Engineer: The target is an FPG-type domain-containing protein from Nitrospira sp., possibly just one domain of it: MKALVSQFHAIDITQLNRGGWLHPSTTYDWVWRTSKGAHVVTVTIAVRESALELSFPMESTRVLQRVSLAYSAGPHGGKRPWFTCPQCQRRVGVLYHIPSRPFFCRRCYSLAYPSQYHPRDRSYGRQHRMI

The starting design is an 80-residue minibinder: QDFEGDAIGRLYVAGPDVDTAAAGRAFHRVKRALERRGYDVTPLAVEPWEEPDPDSPDPDARRRAFRITFRVRPRDGRRQ

Folding the sequences together gives this model.
């Protein structure tokens, strides 16, 4: 349990947006592997007009979690996307996933696992092992 | 060139600080180039990858990459 932070996988909406991964009506698999290349989990992302549908294994079945997207004004015009956390409804830039558990924001995971929960720095370069 | 039916493509995007945003931008450049040539291109998967590092003096050095798998179809393919 004390290594709980290393078990989290993160989806960063800024990364999805900057990479063009938020085009509506697209569906693709997002794969996490260990640093040695072993498969950890595959999440299917289906992009809808104002939401993502995330499909992933949970125990002996497959679960679909719908995550609403929200938008605010960006610093250079355009619009800045956000996740709406499925649990607390706050606008957040990152959702976290422990395999076989739903995607939630950092605060909601902190409340669920208060003694050992500290998500790692969300610098995308330093999260290689989760990608 | 012109294969009948679907083709599966793989794009490898590498670099010491590469991330999924950079991989996505590279994929979309390829996708648009293929679309201009009359193909429909659909992303299928994004996954971490690694490859030999050509800029390292260590021959066993590896660098971070992403592999993007995608499908290429001729657009309603009898327009040729």
């Amino acid at each position: 349990m004390k290594a709980l932070v290393s078990q989290f996988h993160a989806i960063d909406i800024t990364q999805l947006n900057r990479g063009g991964w938020l085009h509506p009506s697209t569906t693709y698999d997002w794969v996490w592997r260990t640093s040695k290349g072993a498969h950890v989990v595959t999440v299917t992302i289906a992009v809808r007009e104002s939401a993502l549908e995330l499909s992933f294994p949970m125990e002996s079945t497959r679960v679909l979690q719908r995550v609403s997207l929200a938008y605010s004004a960006g610093p250079h015009g355009g619009k800045r996307p956000w996740f709406t956390c499925p649990q607390c409804q706050r606008r957040v830039g990152v959702l976290y996933h422990i395999p076989s558990r739903p995607f939630f924001c950092r605060r909601c995971y902190s409340l669920a696992y208060p003694s050992q929960y500290h998500p790692r720095d969300r610098s995308y370069g330093r999260q290689h092992r989760m990608i | 060139q012109d294969f009948e039916g679907d083709a599966i493509g793989r794009l490898y995007v590498a670099g010491p600080d590469v991330d999924t945003a950079a991989a996505g931008r590279a994929f979309h450049r390829v996708k648009r180039a293929l679309e201009r040539r009359g193909y429909d291109v659909t992303p299928l998967a994004v996954e971490p990858w690694e490859e030999p590092d050509p800029d390292s003096p260590d021959p066993d050095a590896r660098r971070r990459a992403f592999r993007i798998t995608f499908r290429v179809r001729p657009r309603d393919g009898r327009r040729q």

Where does it sit?

Analyst: The binder's second strand pairs with the target's strand at Asp29 and Val31, while its first helix lies against target Gln15, Gly20, Trp21 and Trp30. All structures and binding outcomes here are computed, not measured.

Engineer: The first candidate has A21K and F27E. Binder Ala21 meets target Gln15 and Arg18, and Phe27 grazes target Trp21. How does predicted affinity change?

Analyst: It falls sharply, and no reliable pose emerges. Lysine may crowd or repel target Arg18, and glutamate is a poor neighbour for tryptophan.

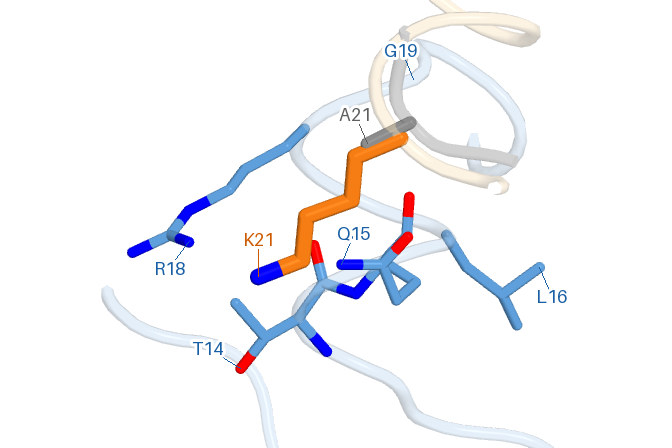
A21K laid onto the earlier pose near target Gln15 and Arg18, with the old side chain gray, the new one orange and target residues blue. In every panel, a dashed line is a polar contact in that particular model; some don't hold up in repeat predictions, and the text doesn't count them.

Engineer: Next, G24Y and P43T. Binder Gly24 brushes target Gly19 and Trp21; Pro43 brushes target Trp21, Thr27 and Tyr28. The predicted effect?

Analyst: Negative, strongly, with the placement uncertain. Tyrosine may not fit where glycine lets the helix approach closely.

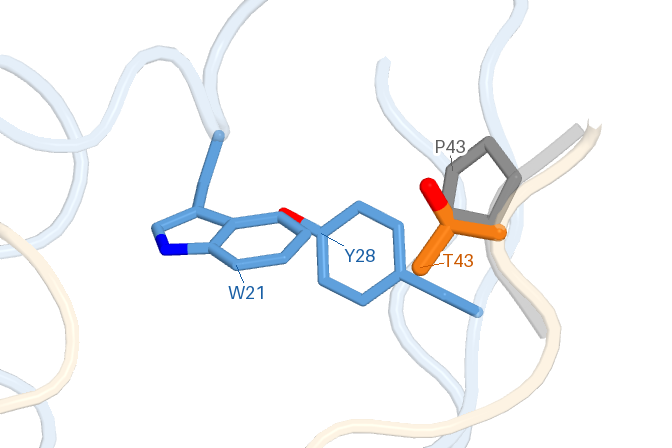
P43T laid onto the earlier pose, with target Trp21 and Tyr28.

Engineer: Binder Tyr12 has no lasting contact, while Thr20 hydrogen-bonds to target Gln15 and Trp21 and touches Trp30. True or false: Y12R with T20P strengthens predicted binding.

Analyst: True, and this becomes the working design. Pro20 rests against target Gln15 and Trp30, keeping the backbone bond to Trp21, though binder Asp19 loses its bond to Gln15. Proline plausibly suits both the helix start and the aromatic surface, but Arg12, without steady contact, could contribute indirectly.

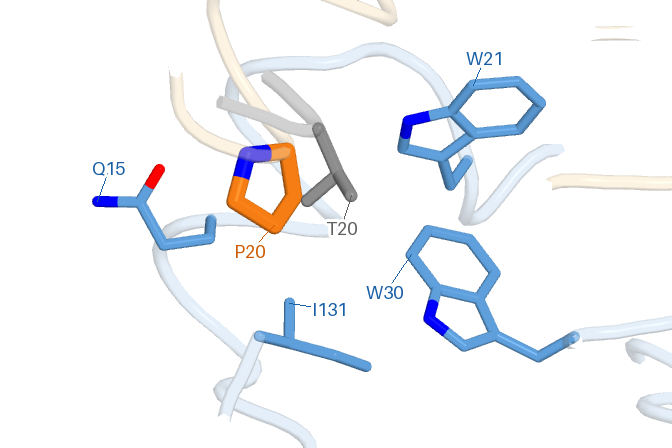
T20P with target Gln15, Trp21 and Trp30.

Engineer: What about G24T, H28N and L44W? Binder Gly24 skims the target, His28 hydrogen-bonds to the backbone of target Gly19 and Gly20, and Leu44 pairs with target Asp29.

Analyst: Predicted affinity drops steeply. The binder sits differently, and none of the three holds a contact. Asparagine may be too short for histidine's bonds, or the added bulk may interfere.

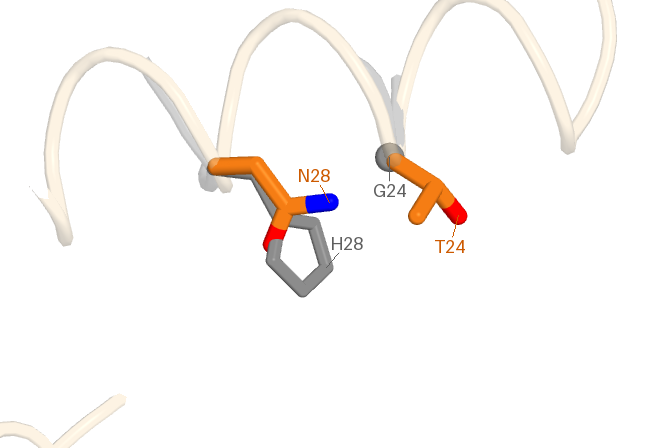
H28N and G24T, with the old binder laid onto the new pose and no target residue near enough to draw.

Engineer: Now P20N and R64E. Binder Pro20 lies against target Gln15 and Trp30, and Arg64 against target Arg129. The predicted effect?

Analyst: Strongly negative. Asn20 keeps those neighbours but loses the backbone bond to target Trp21, and Glu64 makes no steady contact. Either loss could matter.

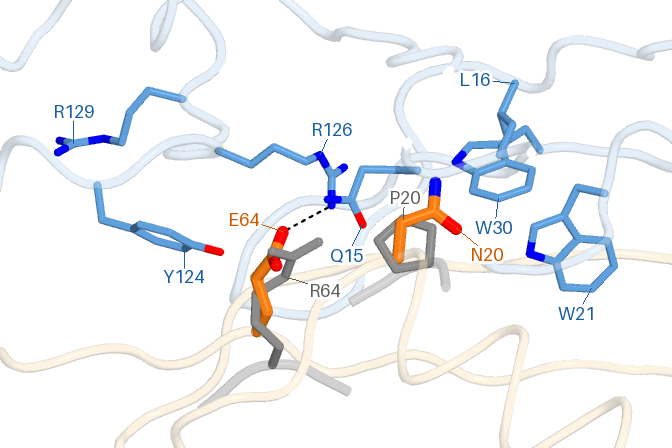
P20N and R64E with target Gln15, Trp21, Trp30 and Arg129.

Engineer: Binder Val46 touches target Trp21 and Trp30 and pairs with Asp29 and Val31; Glu50 forms a salt bridge with target Arg129. True or false: V46W with E50I strengthens predicted binding.

Analyst: False; it gets much weaker, with no dependable pose. A tryptophan probably overfills the space beside the target's two.

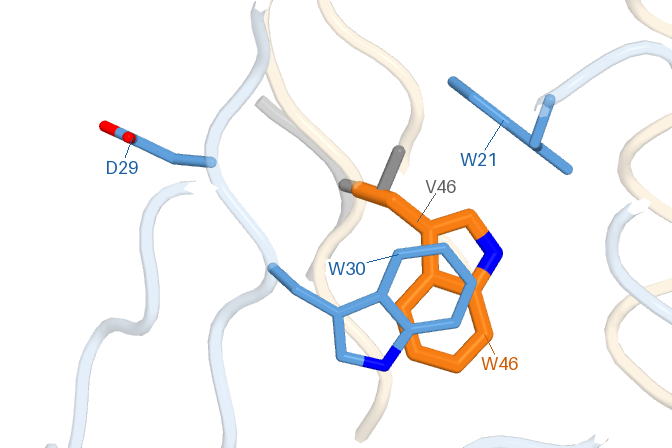
V46W with target Trp21, Asp29 and Trp30.

Engineer: How do P20Y, A21L and R62G change affinity? Binder Pro20 and Ala21 both meet target Gln15, and Arg62 grazes target Ser35.

Analyst: They probably lower it greatly. Tyr20 reaches target Ile11, Asp12 and Leu16, but the pose shifts and Leu21 lacks the backbone bond to Gln15. The combined bulk may displace the helix.

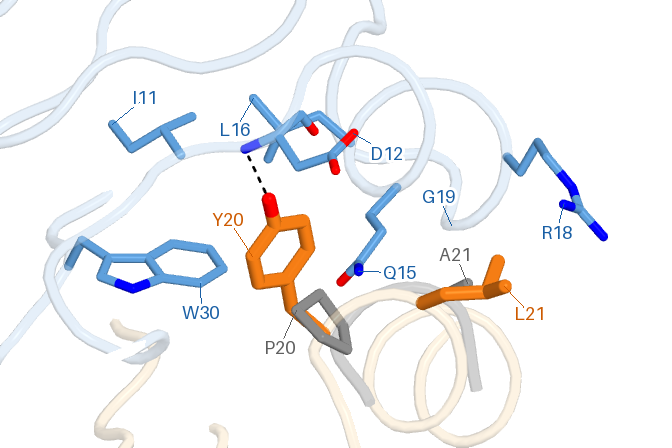
P20Y and A21L with target Ile11, Gln15, Arg18 and Trp30.

Engineer: Take A21G and E47K. Binder Ala21 nestles against target Gln15 and Arg18; Glu47 touches target Val31 and forms a salt bridge with Arg33. The predicted effect?

Analyst: Negative, by a wide margin. Gly21 keeps only its backbone bond, and Lys47 puts positive charge beside target Arg33. Lost packing and repulsion are both plausible causes.

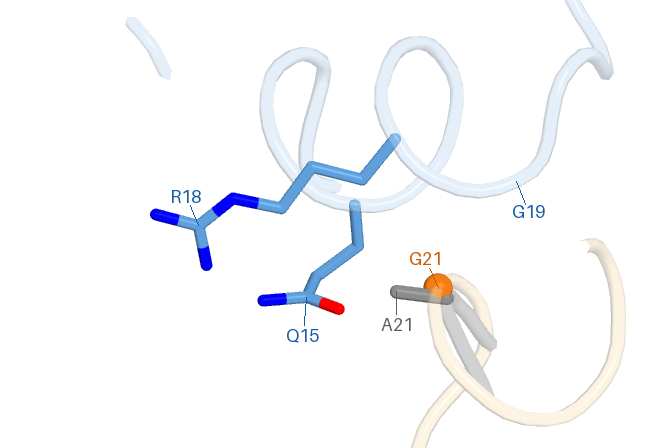
A21G with target Gln15, Arg18 and Gly19.

Engineer: Binder Pro20 contacts target Trp30, Ala45 skims target Asp29 and Val31, and Glu50 pairs with target Arg129. True or false: P20S, A45H and E50Y strengthen predicted binding.

Analyst: False; it weakens. Ser20 hydrogen-bonds to target Gln15, and His45 leans on Asp29 and Val31. The salt bridge and binder Ala21's backbone bond disappear, perhaps outweighing those gains.

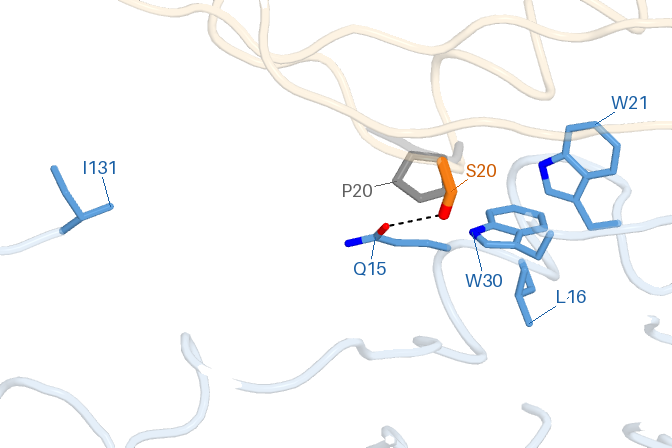
P20S with target Gln15, Trp21 and Trp30.

Engineer: What do V46P and R63G do to affinity? Binder Val46 pairs with the target strand; Arg63 has no stable contact.

Analyst: They probably lower it sharply. The binder settles elsewhere, with Pro46 disengaged. Proline lacks the backbone NH that this pairing likely needs.

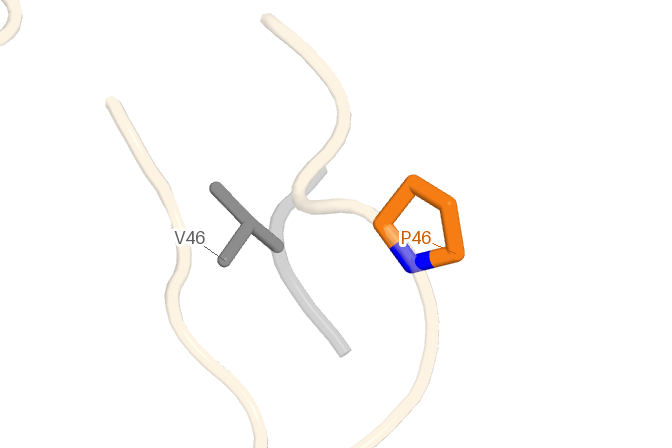
V46P, with the old binder laid onto the new pose and no target residue near enough to draw.

Engineer: Then A21N and V46I. Binder Ala21 sits by target Gln15 and Arg18, and Val46 by target Trp21 and Trp30. The predicted effect?

Analyst: Very negative, and the pose is unresolved. Both swaps add size, suggesting that at least one site has little room.

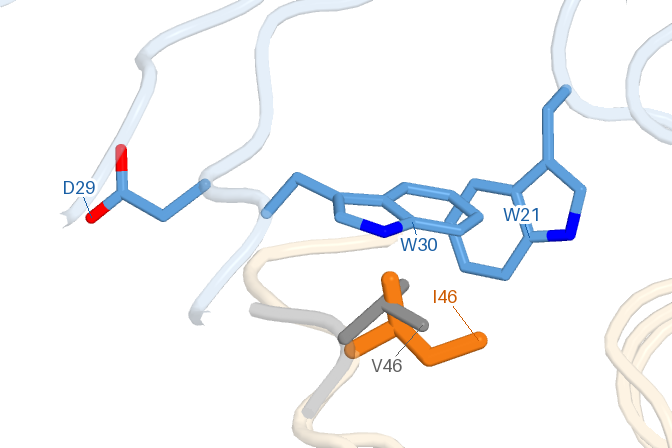
V46I with target Trp21, Asp29 and Trp30.

Engineer: Binder Pro20 touches target Gln15 and Trp30, and Leu44's backbone bonds to target Asp29. True or false: P20W with L44R strengthens predicted binding.

Analyst: False; it is essentially unchanged, so the working design stays. Arg44 preserves the backbone pairing. Trp20 adds contact with target Leu16 and Trp21, possibly offset by binder Ala21 losing its bond to Gln15 and Val46 losing touch with Trp30.

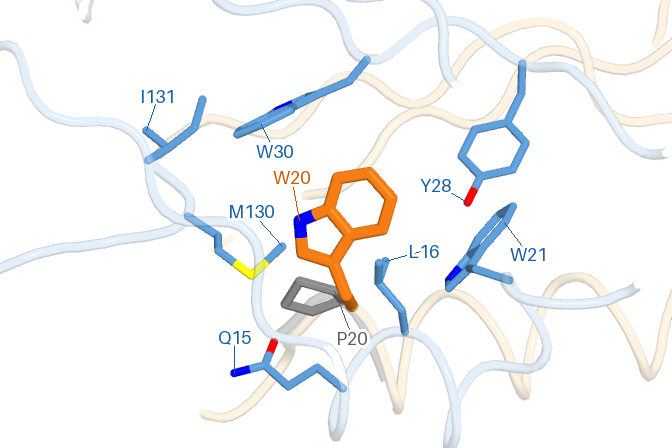
P20W with target Gln15, Leu16, Trp21 and Trp30.

Engineer: How do G24P, E47S and F66E change affinity? Binder Gly24 grazes target Trp21, Glu47 pairs with target Arg33, and Phe66 brushes target Trp30.

Analyst: A large drop is expected, with no trustworthy pose. Proline may distort the helix, serine cannot form the salt bridge, and glutamate brings charge near an aromatic patch.

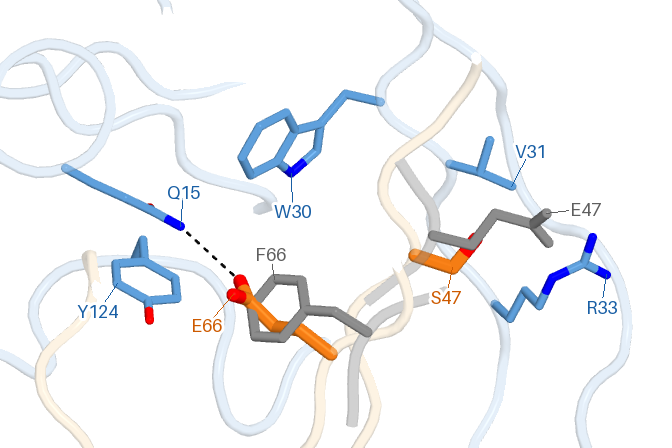
E47S and F66E with target Trp30, Val31 and Arg33.

Engineer: Consider D19W, F27W and V46P. Binder Asp19 touches target Gln15, while Phe27 and Val46 touch target Trp21. The predicted effect?

Analyst: Heavily negative, without a settled pose. Proline again likely breaks strand pairing, so this says little about the new tryptophans.

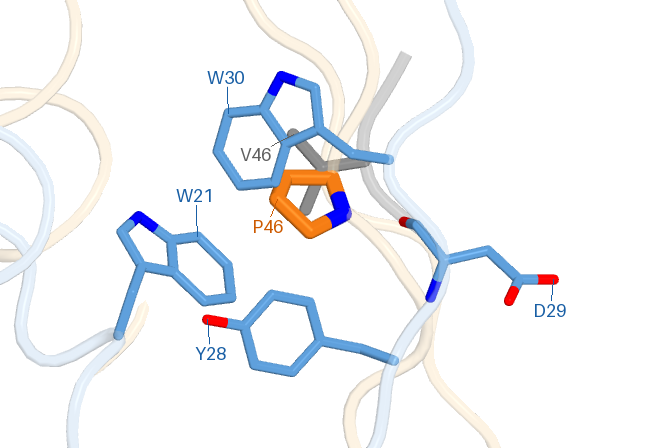
V46P laid onto the earlier pose, with target Trp21, Asp29 and Trp30.

Engineer: Binder Glu50 forms a salt bridge with target Arg129, which Arg64 also touches. True or false: E50I with R64P strengthens predicted binding.

Analyst: True, and both swaps enter the working design. Ile50 and Pro64 meet target Ile131, and binder Asp19 regains its bond to Gln15. Nonpolar contact seems to compensate for the salt bridge, which suggests V46W was the trouble when E50I appeared earlier.

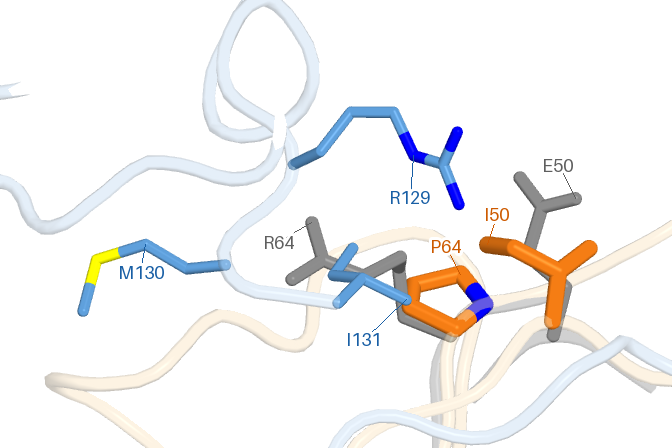
E50I and R64P with target Arg129, Met130 and Ile131.

Engineer: What do V46L, E47D and I68F do to affinity? Binder Val46 and Ile68 touch target Trp21, and Glu47 pairs with target Arg33.

Analyst: They probably lower it greatly, leaving the placement doubtful. Though the swaps are conservative, leucine and phenylalanine may crowd target Trp21, and aspartate may fall short of Arg33.

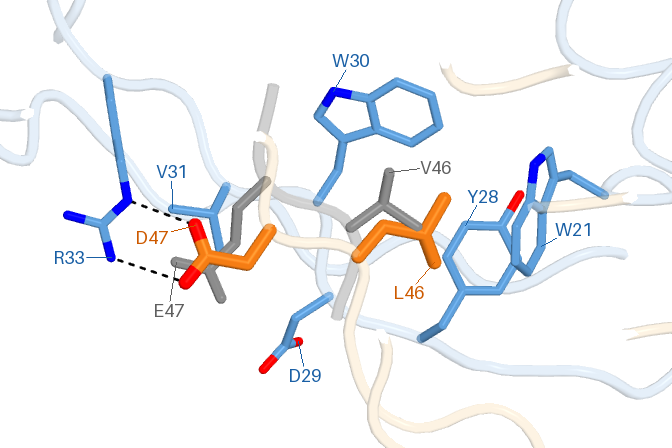
V46L and E47D with target Trp21, Trp30 and Arg33.

Engineer: Next, G9V, R10P and P48Q. Binder Gly9 and Arg10 make no lasting contact; Pro48 rests on target Trp30, Met130 and Ile131. The predicted effect?

Analyst: Positive, and all three join the working design. Gln48 pairs backbone to backbone with target Val31 and Arg33, hydrogen-bonds to Trp30 and the Arg129 backbone, and touches Trp32. Binder Trp49 gains target Arg33, while Ile50 leaves Ile131. Removing proline frees a backbone NH, likely extending the pairing, though the other swaps may help indirectly.

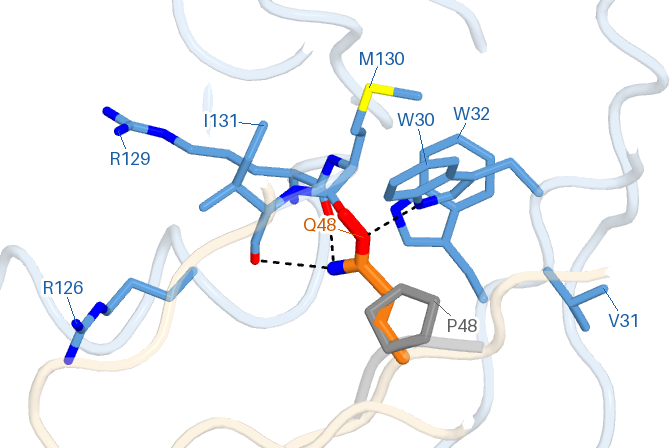
P48Q with target Trp30, Val31, Trp32 and Arg129.

Engineer: Binder Ala45 grazes target Tyr28 and Asp29, and Ile68 touches target Trp21. True or false: A45L with I68W strengthens predicted binding.

Analyst: False; it gets much weaker. Leu45 contacts target Asp29 and Val31 and Trp68 still meets Trp21, but binder Ala21 loses its bond to Gln15. The contacts don't fully explain so large a drop.

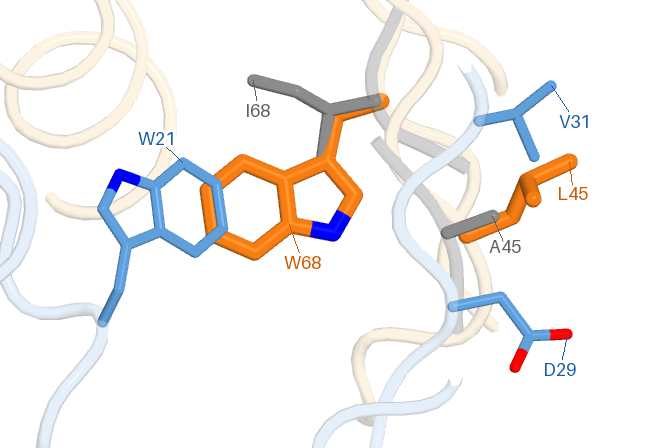
A45L and I68W with target Trp21, Asp29 and Val31.

Engineer: Which design comes out best overall?

Analyst: The one carrying G9V, R10P, Y12R, T20P, P48Q, E50I and R64P. It is predicted to bind far better than the start, with a confidently modelled interface: QDFEGDAIVPLRVAGPDVDPAAAGRAFHRVKRALERRGYDVTPLAVEQWIEPDPDSPDPDARRPAFRITFRVRPRDGRRQ

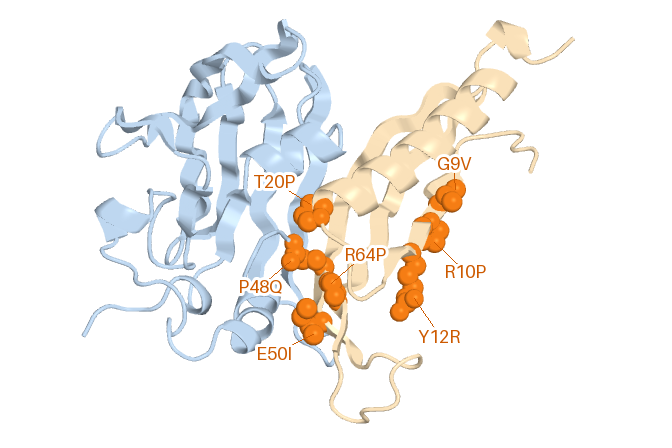
The final complex, with the target pale blue, the binder pale orange and side chains that differ from the start as orange spheres.

Engineer: So what does this target want?

Analyst: The predictions favor continuous strand pairing, from binder Leu44, Val46 and Gln48 to target Asp29, Val31 and Arg33. Keep valine at 46 against target Trp21 and Trp30, glutamate at 47 for target Arg33, and a hydrogen-bonding glutamine at 48. Binder Trp49 and Ile50 add contact with target Arg33, Arg126 and Gln127.

On the binder's helix, they favor proline at 20, small Ala21 and Gly24, and His28 bonding to the target backbone at Gly19 and Gly20. Binder Phe27 and Ile68 supply nonpolar contact with target Trp21.

Avoid proline within the paired stretch, lysine at 47, and extra bulk at binder positions 21, 24, 45, 46 and 68. Because the swaps came in groups, each single-position preference remains an inference.